# A minibinder against a DUF3221 protein from Mesobacillus subterraneus

A tryptophan stood out at one edge of the site on this target, a DUF3221 domain-containing protein from Mesobacillus subterraneus. Nearby lay a short helix with both acidic and hydrophobic side chains, and a mostly polar loop.

Target sequence: MALKYIFISLLFLLSGCSDSINAPRTDNPTVKEMLSLNADADLFVAEGYVFSNASHVDWVNEYEYELGEQVGEITKQADTHWEFEDWTASSLPVGTRIYATNAPFYIAIVNGHEIPYIKLVEG

Starting binder, 89 residues: EELPYRLTFYRVDPEAFAENLSRNPEIREIDGFRVYIFEPEGKNLSVAIGAPLPEEDPRRRPALLLIARRDDPRFEEYLREALERLRRR

Backbone model:
Amino acid sequence: MALKYIFISLLFLLSGCSDSINAPRTDNPTVKEMLSLNADADLFVAEGYVFSNASHVDWVNEYEYELGEQVGEITKQADTHWEFEDWTASSLPVGTRIYATNAPFYIAIVNGHEIPYIKLVEG
Amino acid sequence: EELPYRLTFYRVDPEAFAENLSRNPEIREIDGFRVYIFEPEGKNLSVAIGAPLPEEDPRRRPALLLIARRDDPRFEEYLREALERLRRR
């Protein structure tokens, strides 16, 4: 039992040598990364960050927020990462207004519906 | 030399991150972590998103993204090592 566990641990250490060669990154997620994993990802970029749809995030849906000031408006819609610039969205219509709240997320208003978006930041 | 996997750490809300990236994930609890495992449509990849259990503040906790070849028999080994590295961050 113990010898077998030690042997497995040694193999794991040998596999772990890749850490010294390819140190993991601690960066903000990019549009390129997200769209490569899900071409239908619902996101926008603004203020140098990616914002991701949070409609199905439980703590967001339970949060009693108050709308604040408008922080921007979607000016472009694109489905390829190299076309993304400030206020470009993958799904939100051009003209969608984006609002700050008293919570740590923004709200997009689409046809009267309030849709939450969370800034994907390294924090 | 090409590694058999890619590992990235983020400080993001893990449920927002996982929801927007995954489709029909396998959700597992491993040693105090919630892990979302899925295979992106049209790609020969297995992906895991892992983060501390939700009784922590999920908005401020590190999350991991692990990507490997879909049929890699060592995927579980990569994942367990990655989770231990996440714990130490």

All structures and binding changes here came from a computational model judging predicted interfaces, and none was measured. Each mutant was made from the running best and compared with it.

## The first helix and the target's M34 and L37

The first mutant combined N20->Q and L21->F in the binder's first helix. N20 had hydrogen-bonded to the target's N38, D42 and S52, while L21 lay against M34 and L37. The change seemed to hurt predicted binding badly. The mutant could not be placed reliably, perhaps because two larger neighbours crowded a close-fitting patch.

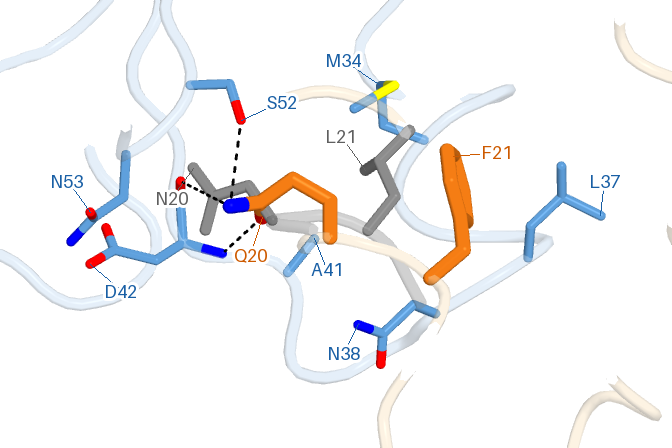
N20->Q and L21->F near the target's M34, L37, D42 and S52, with old side chains gray, new ones orange and target residues blue. Here and below, any dashes link polar atoms that lie close in one sampled model; a bond that most other predictions lack is treated as absent in the text.

L21->F was next paired with I67->F, in the fifth strand. Both old residues had touched the target's L37. The pair appeared to impair modelled binding, and the docking was again uncertain. Two rigid rings may have been too bulky around one leucine, though neither was tested alone.

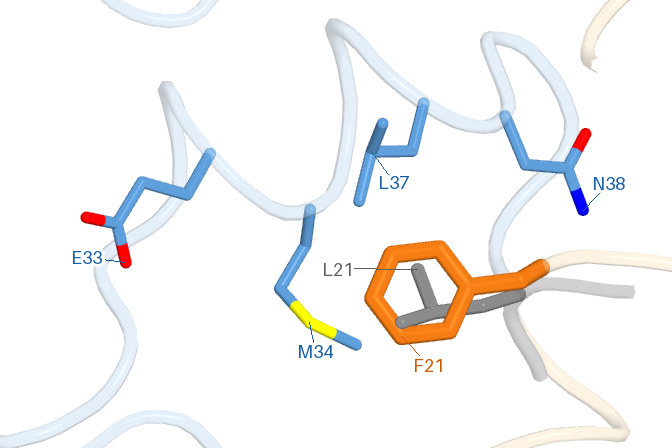
L21->F beside the target's E33, M34, L37 and N38.

## The first strand and its neighbours

R11->Y replaced a first-strand arginine resting on the target's terminal E122 and G123, while E77->P changed a second-helix residue with no lasting target contact. Given these swaps, the mutant was expected to fall short of the running best. No dependable complex emerged. Losing a positive charge near the acidic terminus could have mattered, as could putting proline in a helix.

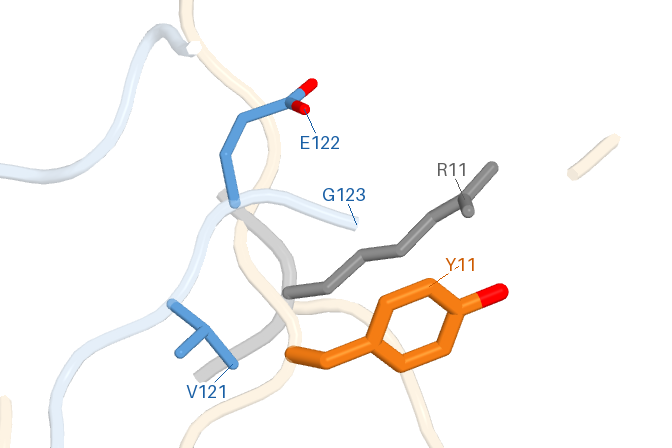
R11->Y near the target's V121, E122 and G123.

F9->I altered a strand residue that only grazed the target's T26 and D27, and came with E77->H, away from the interface. These swaps were expected to leave affinity about intact. The binder shifted and its V12 reached the target's V121, but I9 and H77 engaged as little as their predecessors, which probably explained the indifference. The starting design remained the running best.

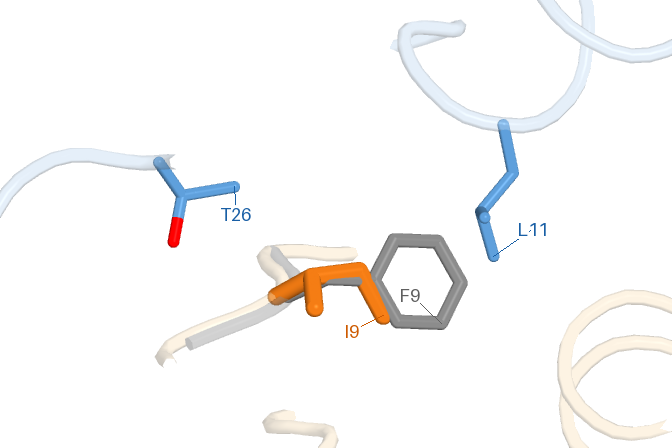
F9->I near the target's L11 and T26, with the old binder laid onto the new pose.

F17->Y, in the first helix, came with L65->M, in the fifth strand. F17 had rested on the target's P29, and L65 on L37. Under these swaps, predicted affinity moved upward, and both were carried forward. In a shifted pose, Y17 kept P29, reached M34 and L120, and hydrogen-bonded to E33, while M65 touched E33 as well as L37. A ring tipped with a hydroxyl plausibly suited this hydrophobic patch with an acidic rim, but methionine may have shared the credit.

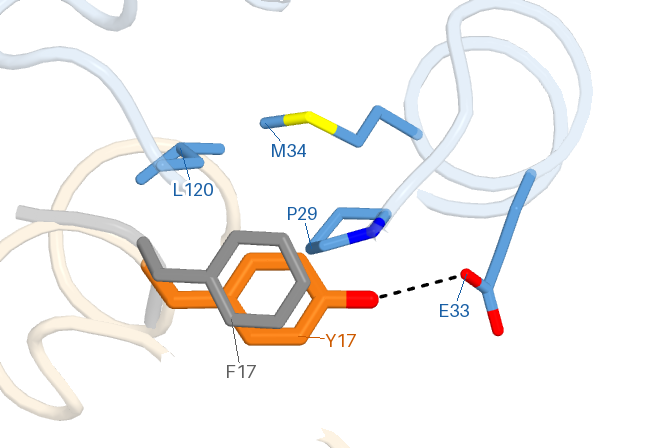
F17->Y among the target's P29, E33, M34 and L120.

## The chain ends and the D27 loop

L3->H and R89->K changed opposite ends of the binder, where L3 had brushed the target's L11 and R89 its T26. The change seemed to hurt predicted binding. The complex became uncertain, and such faint original contacts did not explain why.

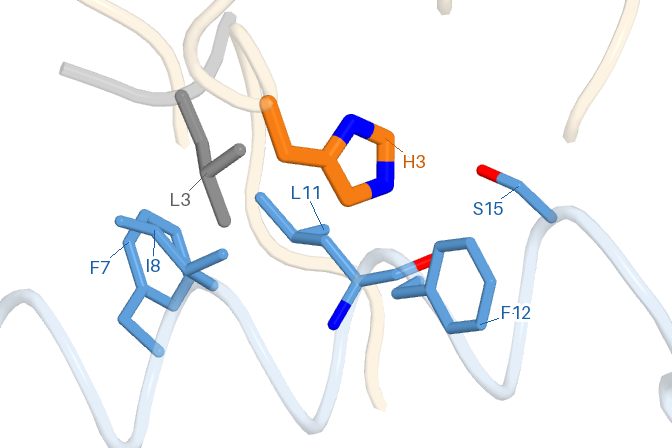
L3->H near the target's F7, I8, L11 and F12, with the mutant laid onto the earlier pose.

L21->K put a charge where leucine had met the target's M34 and L37, and R89->L replaced the arginine skimming T26. Together they appeared to impair modelled binding severely, leaving no trustworthy placement. Burying lysine against hydrophobic side chains was the likelier cost, although the swaps were not separated.

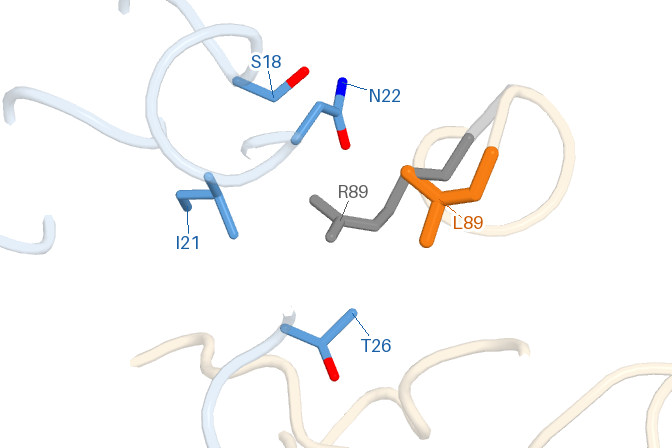
R89->L near the target's S18, I21, N22 and T26, with the mutant laid onto the earlier pose.

T8->R lengthened a first-strand residue that had just reached the target's D27. Given this swap alone, the mutant was expected to bind less well than the running best. Arginine beside aspartate looked reasonable chemically, but no reliable arrangement emerged to explain the loss.

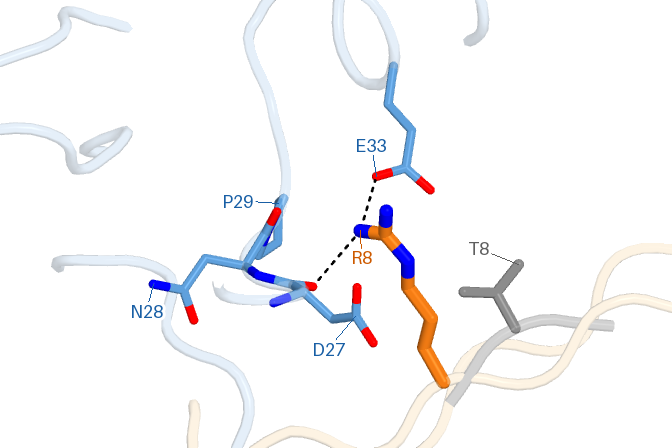
T8->R near the target's D27, N28, P29 and E33.

## The H56 edge and the binder's loops

E19->T shortened a first-helix residue that had lain against the target's H56. This swap was expected to raise affinity greatly, and it joined the running best. T19 only skimmed H56 and V57, while the binder's E15 gained a hydrogen bond to the backbone of D58 and its N20 lost touch with A41. Removing a long acidic side chain near the target's D58 may have let the helix settle more comfortably.

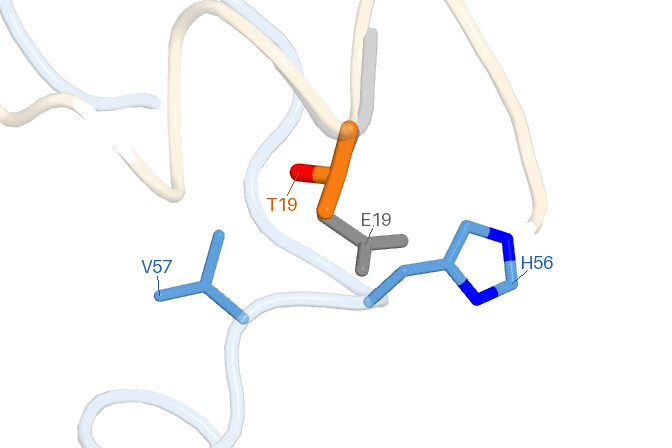
E19->T beside the target's H56 and V57.

R6->E reversed a first-strand charge that had formed a salt bridge with the target's E33, and K43->R changed a loop residue brushing S36. Under these swaps, predicted affinity moved downward. R43 hydrogen-bonded to the backbone of S36, but E6 found no partner. The lost salt bridge probably outweighed the new bond.

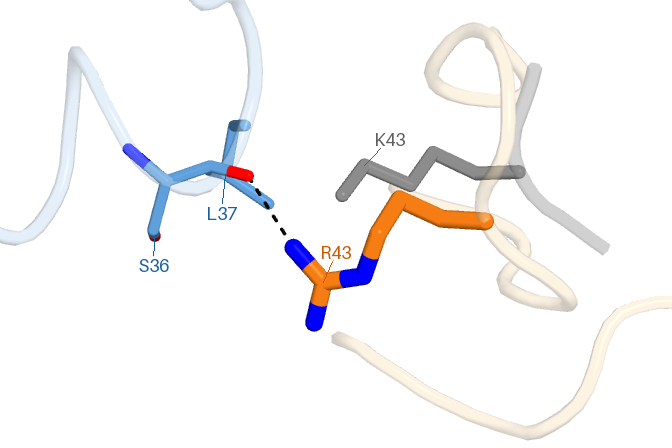
K43->R beside the target's S36 and L37.

R6->M took the same E33 partner away without adding an acid, and was paired with R60->Q, at a loop position with no stable contact. The change seemed to hurt modelled binding. Q60 hydrogen-bonded to the backbone of the target's K119, V121 and E122, yet M6 sat idle. Both position-6 mutants thus suggested that the arginine was useful in this design, although neither isolated it.

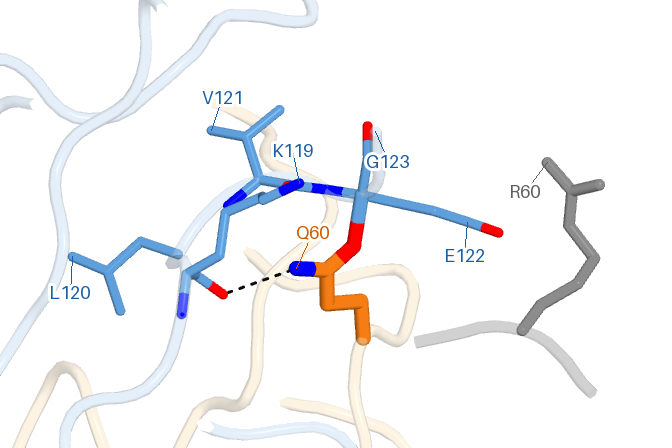
Near the target's K119, V121 and E122, R60->Q is shown with the old binder laid onto the new pose.

## The helix face over P29, M34 and L37

Y17->F removed the hydroxyl from a ring that had touched the target's P29 and M34 and bonded to E33. Alongside it, N20->H replaced the amide at the patch formed by N38, D42 and S52. The pair appeared to impair predicted binding heavily, and the docking lost definition. Phenylalanine had been accommodated in the starting design, so I suspected the stiff histidine ring, though the missing hydroxyl could have added to the cost.

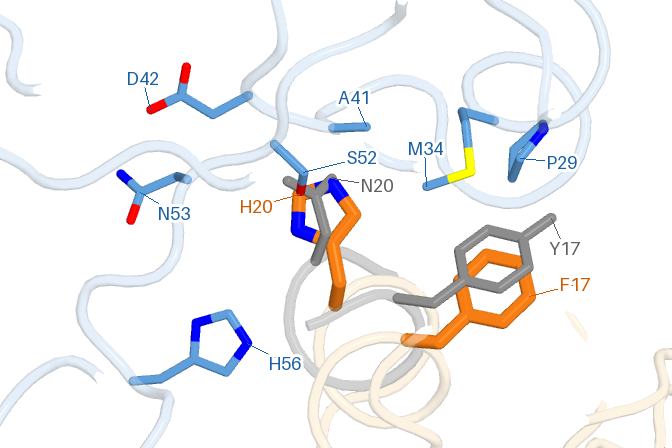
N20->H and Y17->F near the target's P29, M34, D42 and S52.

Y17->A stripped away the whole ring that had engaged the target's P29, M34 and E33. Given this swap, the mutant was expected to fall far short of the running best. A17 made no lasting contact. The binder's F9 picked up the target's P24 and R25, while its R6 came near the like-charged R25. As the only swap, this was good evidence that position 17 needed a large side chain to cover the patch.

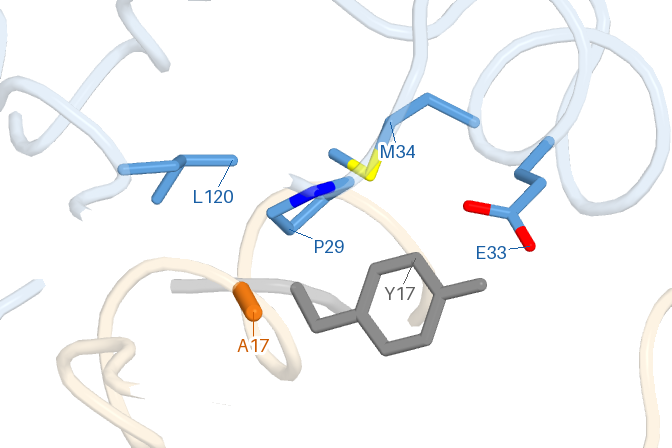
Y17->A opposite the target's P29, E33, M34 and L120.

N20->Q returned, now with R89->Q. N20 had bonded to the target's N38, D42 and S52, and R89 had grazed P24. These swaps were expected to leave affinity essentially unchanged, and were not kept. Q20 preserved the hydrogen bonds and added A41 and the backbone of N53 as partners, while Q89 lost contact. An amide of either length apparently fitted, which cast suspicion on L21->F in the first mutant, although the background had since changed.

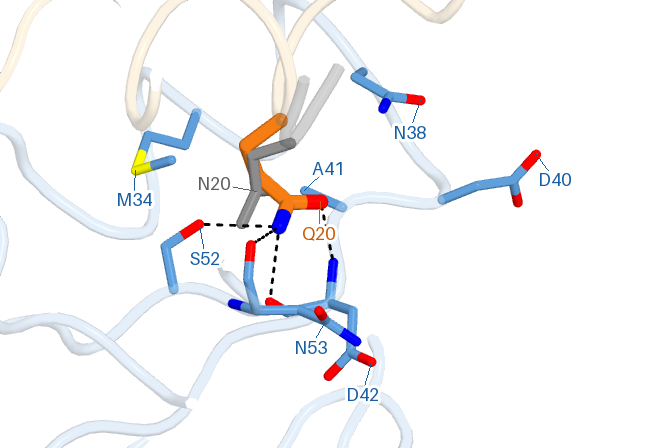
N20->Q among the target's M34, N38, A41, D42, S52 and N53.

P40->L replaced a loop proline lying against the target's L37. Under this swap, predicted affinity dropped steeply. L40 still touched L37, but the binder shifted: its K43 reached L37, its D13 reached I118, and its L21 came off M34. Proline's compact, rigid ring had probably held the loop in a shape that let the neighbouring helix seat properly.

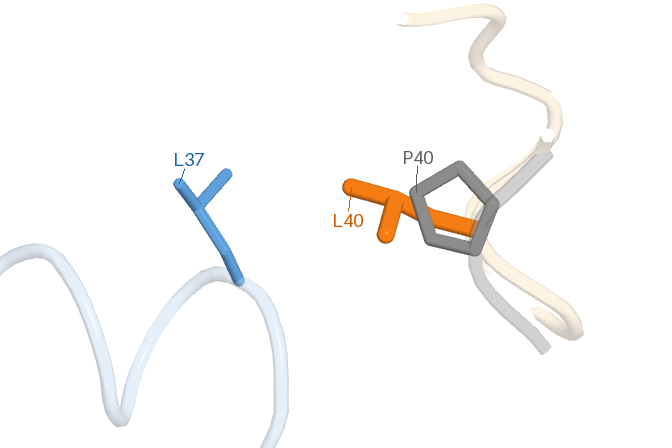
P40->L against the target's L37, with the old binder laid onto the new pose.

## The rim from D27 to W59

T8->R was tried again, this time with P58->G. T8 now lightly touched the target's T26, and the binder's P58, in a loop, had no persistent contact. The change seemed to help predicted binding, and both swaps entered the running best. R8 formed a salt bridge with D27 and G58 brushed W59. Elsewhere, the binder's D57 met W59, its R60 met E122, and its R89 bonded to the backbone of R25. Since T8->R alone had fared worse earlier, the benefit may have depended on a more flexible loop, on the intervening E19->T, or on both.

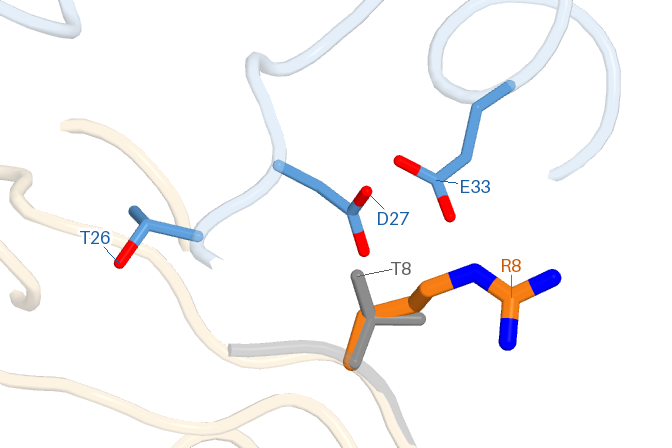
T8->R near the target's T26, D27 and E33.

E15->M changed a first-helix residue that had touched the target's V57 and bonded to the backbone of D58, despite their like charges. R89->E reversed the terminal residue engaging P24 and R25. The pair appeared to impair modelled binding severely. M15 kept V57 but lost the hydrogen bond, and E89 let go entirely. Those losses apparently outweighed any relief of repulsion and a new contact between the binder's A16 and the target's I118.

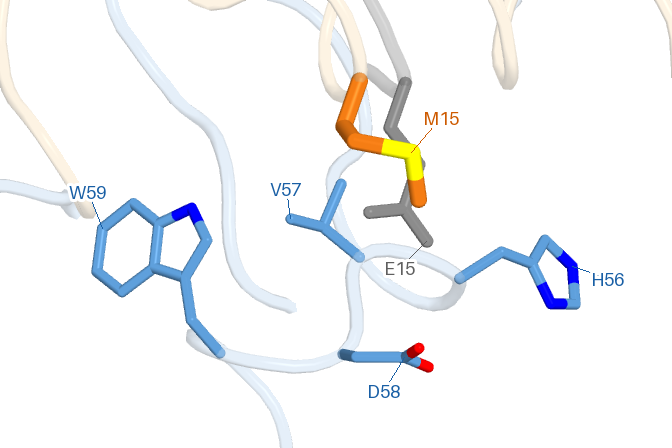
E15->M beside the target's H56, V57, D58 and W59.

R23->H and K43->V altered loop residues that had only skimmed the target's H56 and S36, respectively. Given these swaps, the mutant was expected to bind far more weakly than the running best. Neither new residue held a contact, which hardly explained so large a drop. Losing positive charge opposite a largely acidic site was one possibility.

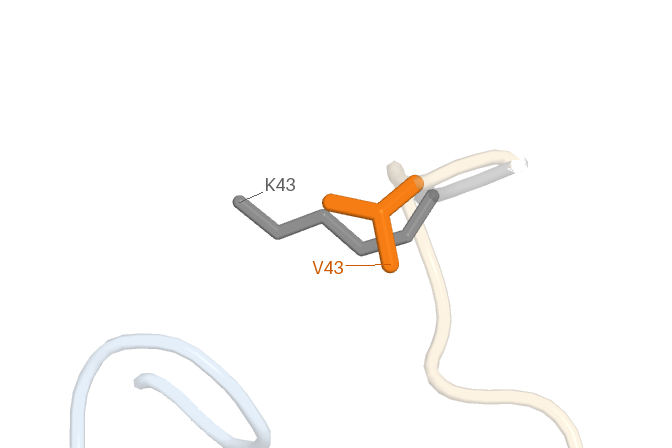
K43->V with the old binder laid onto the new pose and no target residue close enough to draw.

V12->G removed a first-strand side chain resting on the target's P29. This swap was expected to lower affinity sharply. G12 touched nothing steadily and the binder shifted, with its F9 losing a backbone hydrogen bond to D27 and its Y10 leaving D27 and N28. Valine favors strands, and it probably both covered P29 and braced its neighbours against the target's loop.

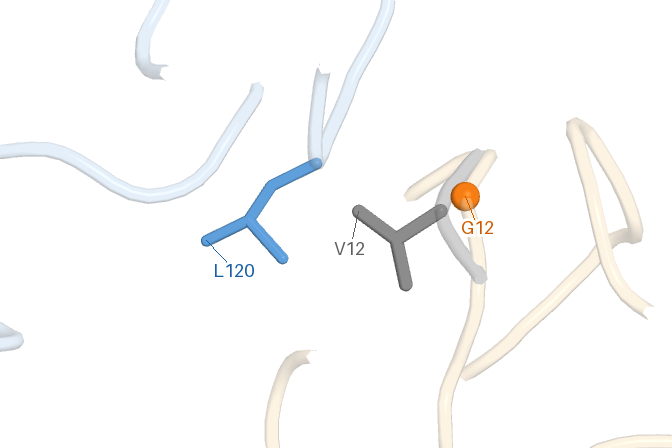
V12->G near the target's L120, with the old binder laid onto the new pose.

## What the target asked of a binder

The best design carried T8->R, F17->Y, E19->T, P58->G and L65->M. It was predicted to bind far better than the start, through a confidently modelled interface.

Final sequence: EELPYRLRFYRVDPEAYATNLSRNPEIREIDGFRVYIFEPEGKNLSVAIGAPLPEEDGRRRPALMLIARRDDPRFEEYLREALERLRRR

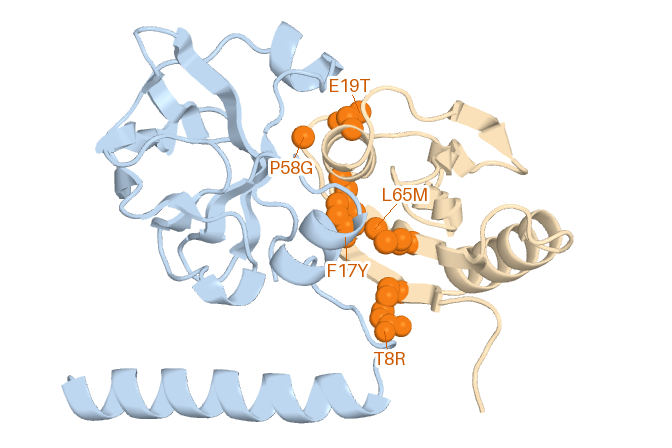
The whole final complex, with the target pale blue, the binder pale orange and the side chains that differ from the start as orange spheres.

The predictions favored a closely fitted hydrophobic centre. The binder's Y10, V12 and Y17 covered the target's P29, with both tyrosines bonding to E33, while L21, P40 and M65 gathered around L37. Single swaps supported a large ring at 17, a strand-friendly hydrophobic residue at 12 and proline at 40. Paired swaps pointed to leucine at 21 and an amide at 20, facing D42 and S52.

At the rim, the predictions favored threonine over glutamate at 19 and, less certainly, arginine at 8 opposite D27 together with glycine at 58 near W59. Mutants replacing R6, or E15 and R89 together, fared worse, which argued for keeping those polar residues.

The changes to avoid, by these predictions, were hollowing out positions 12 and 17, replacing P40 with leucine, and probably putting a ring or a charge at 21 or histidine at 20. New rim contacts did not make up for disturbing the centre.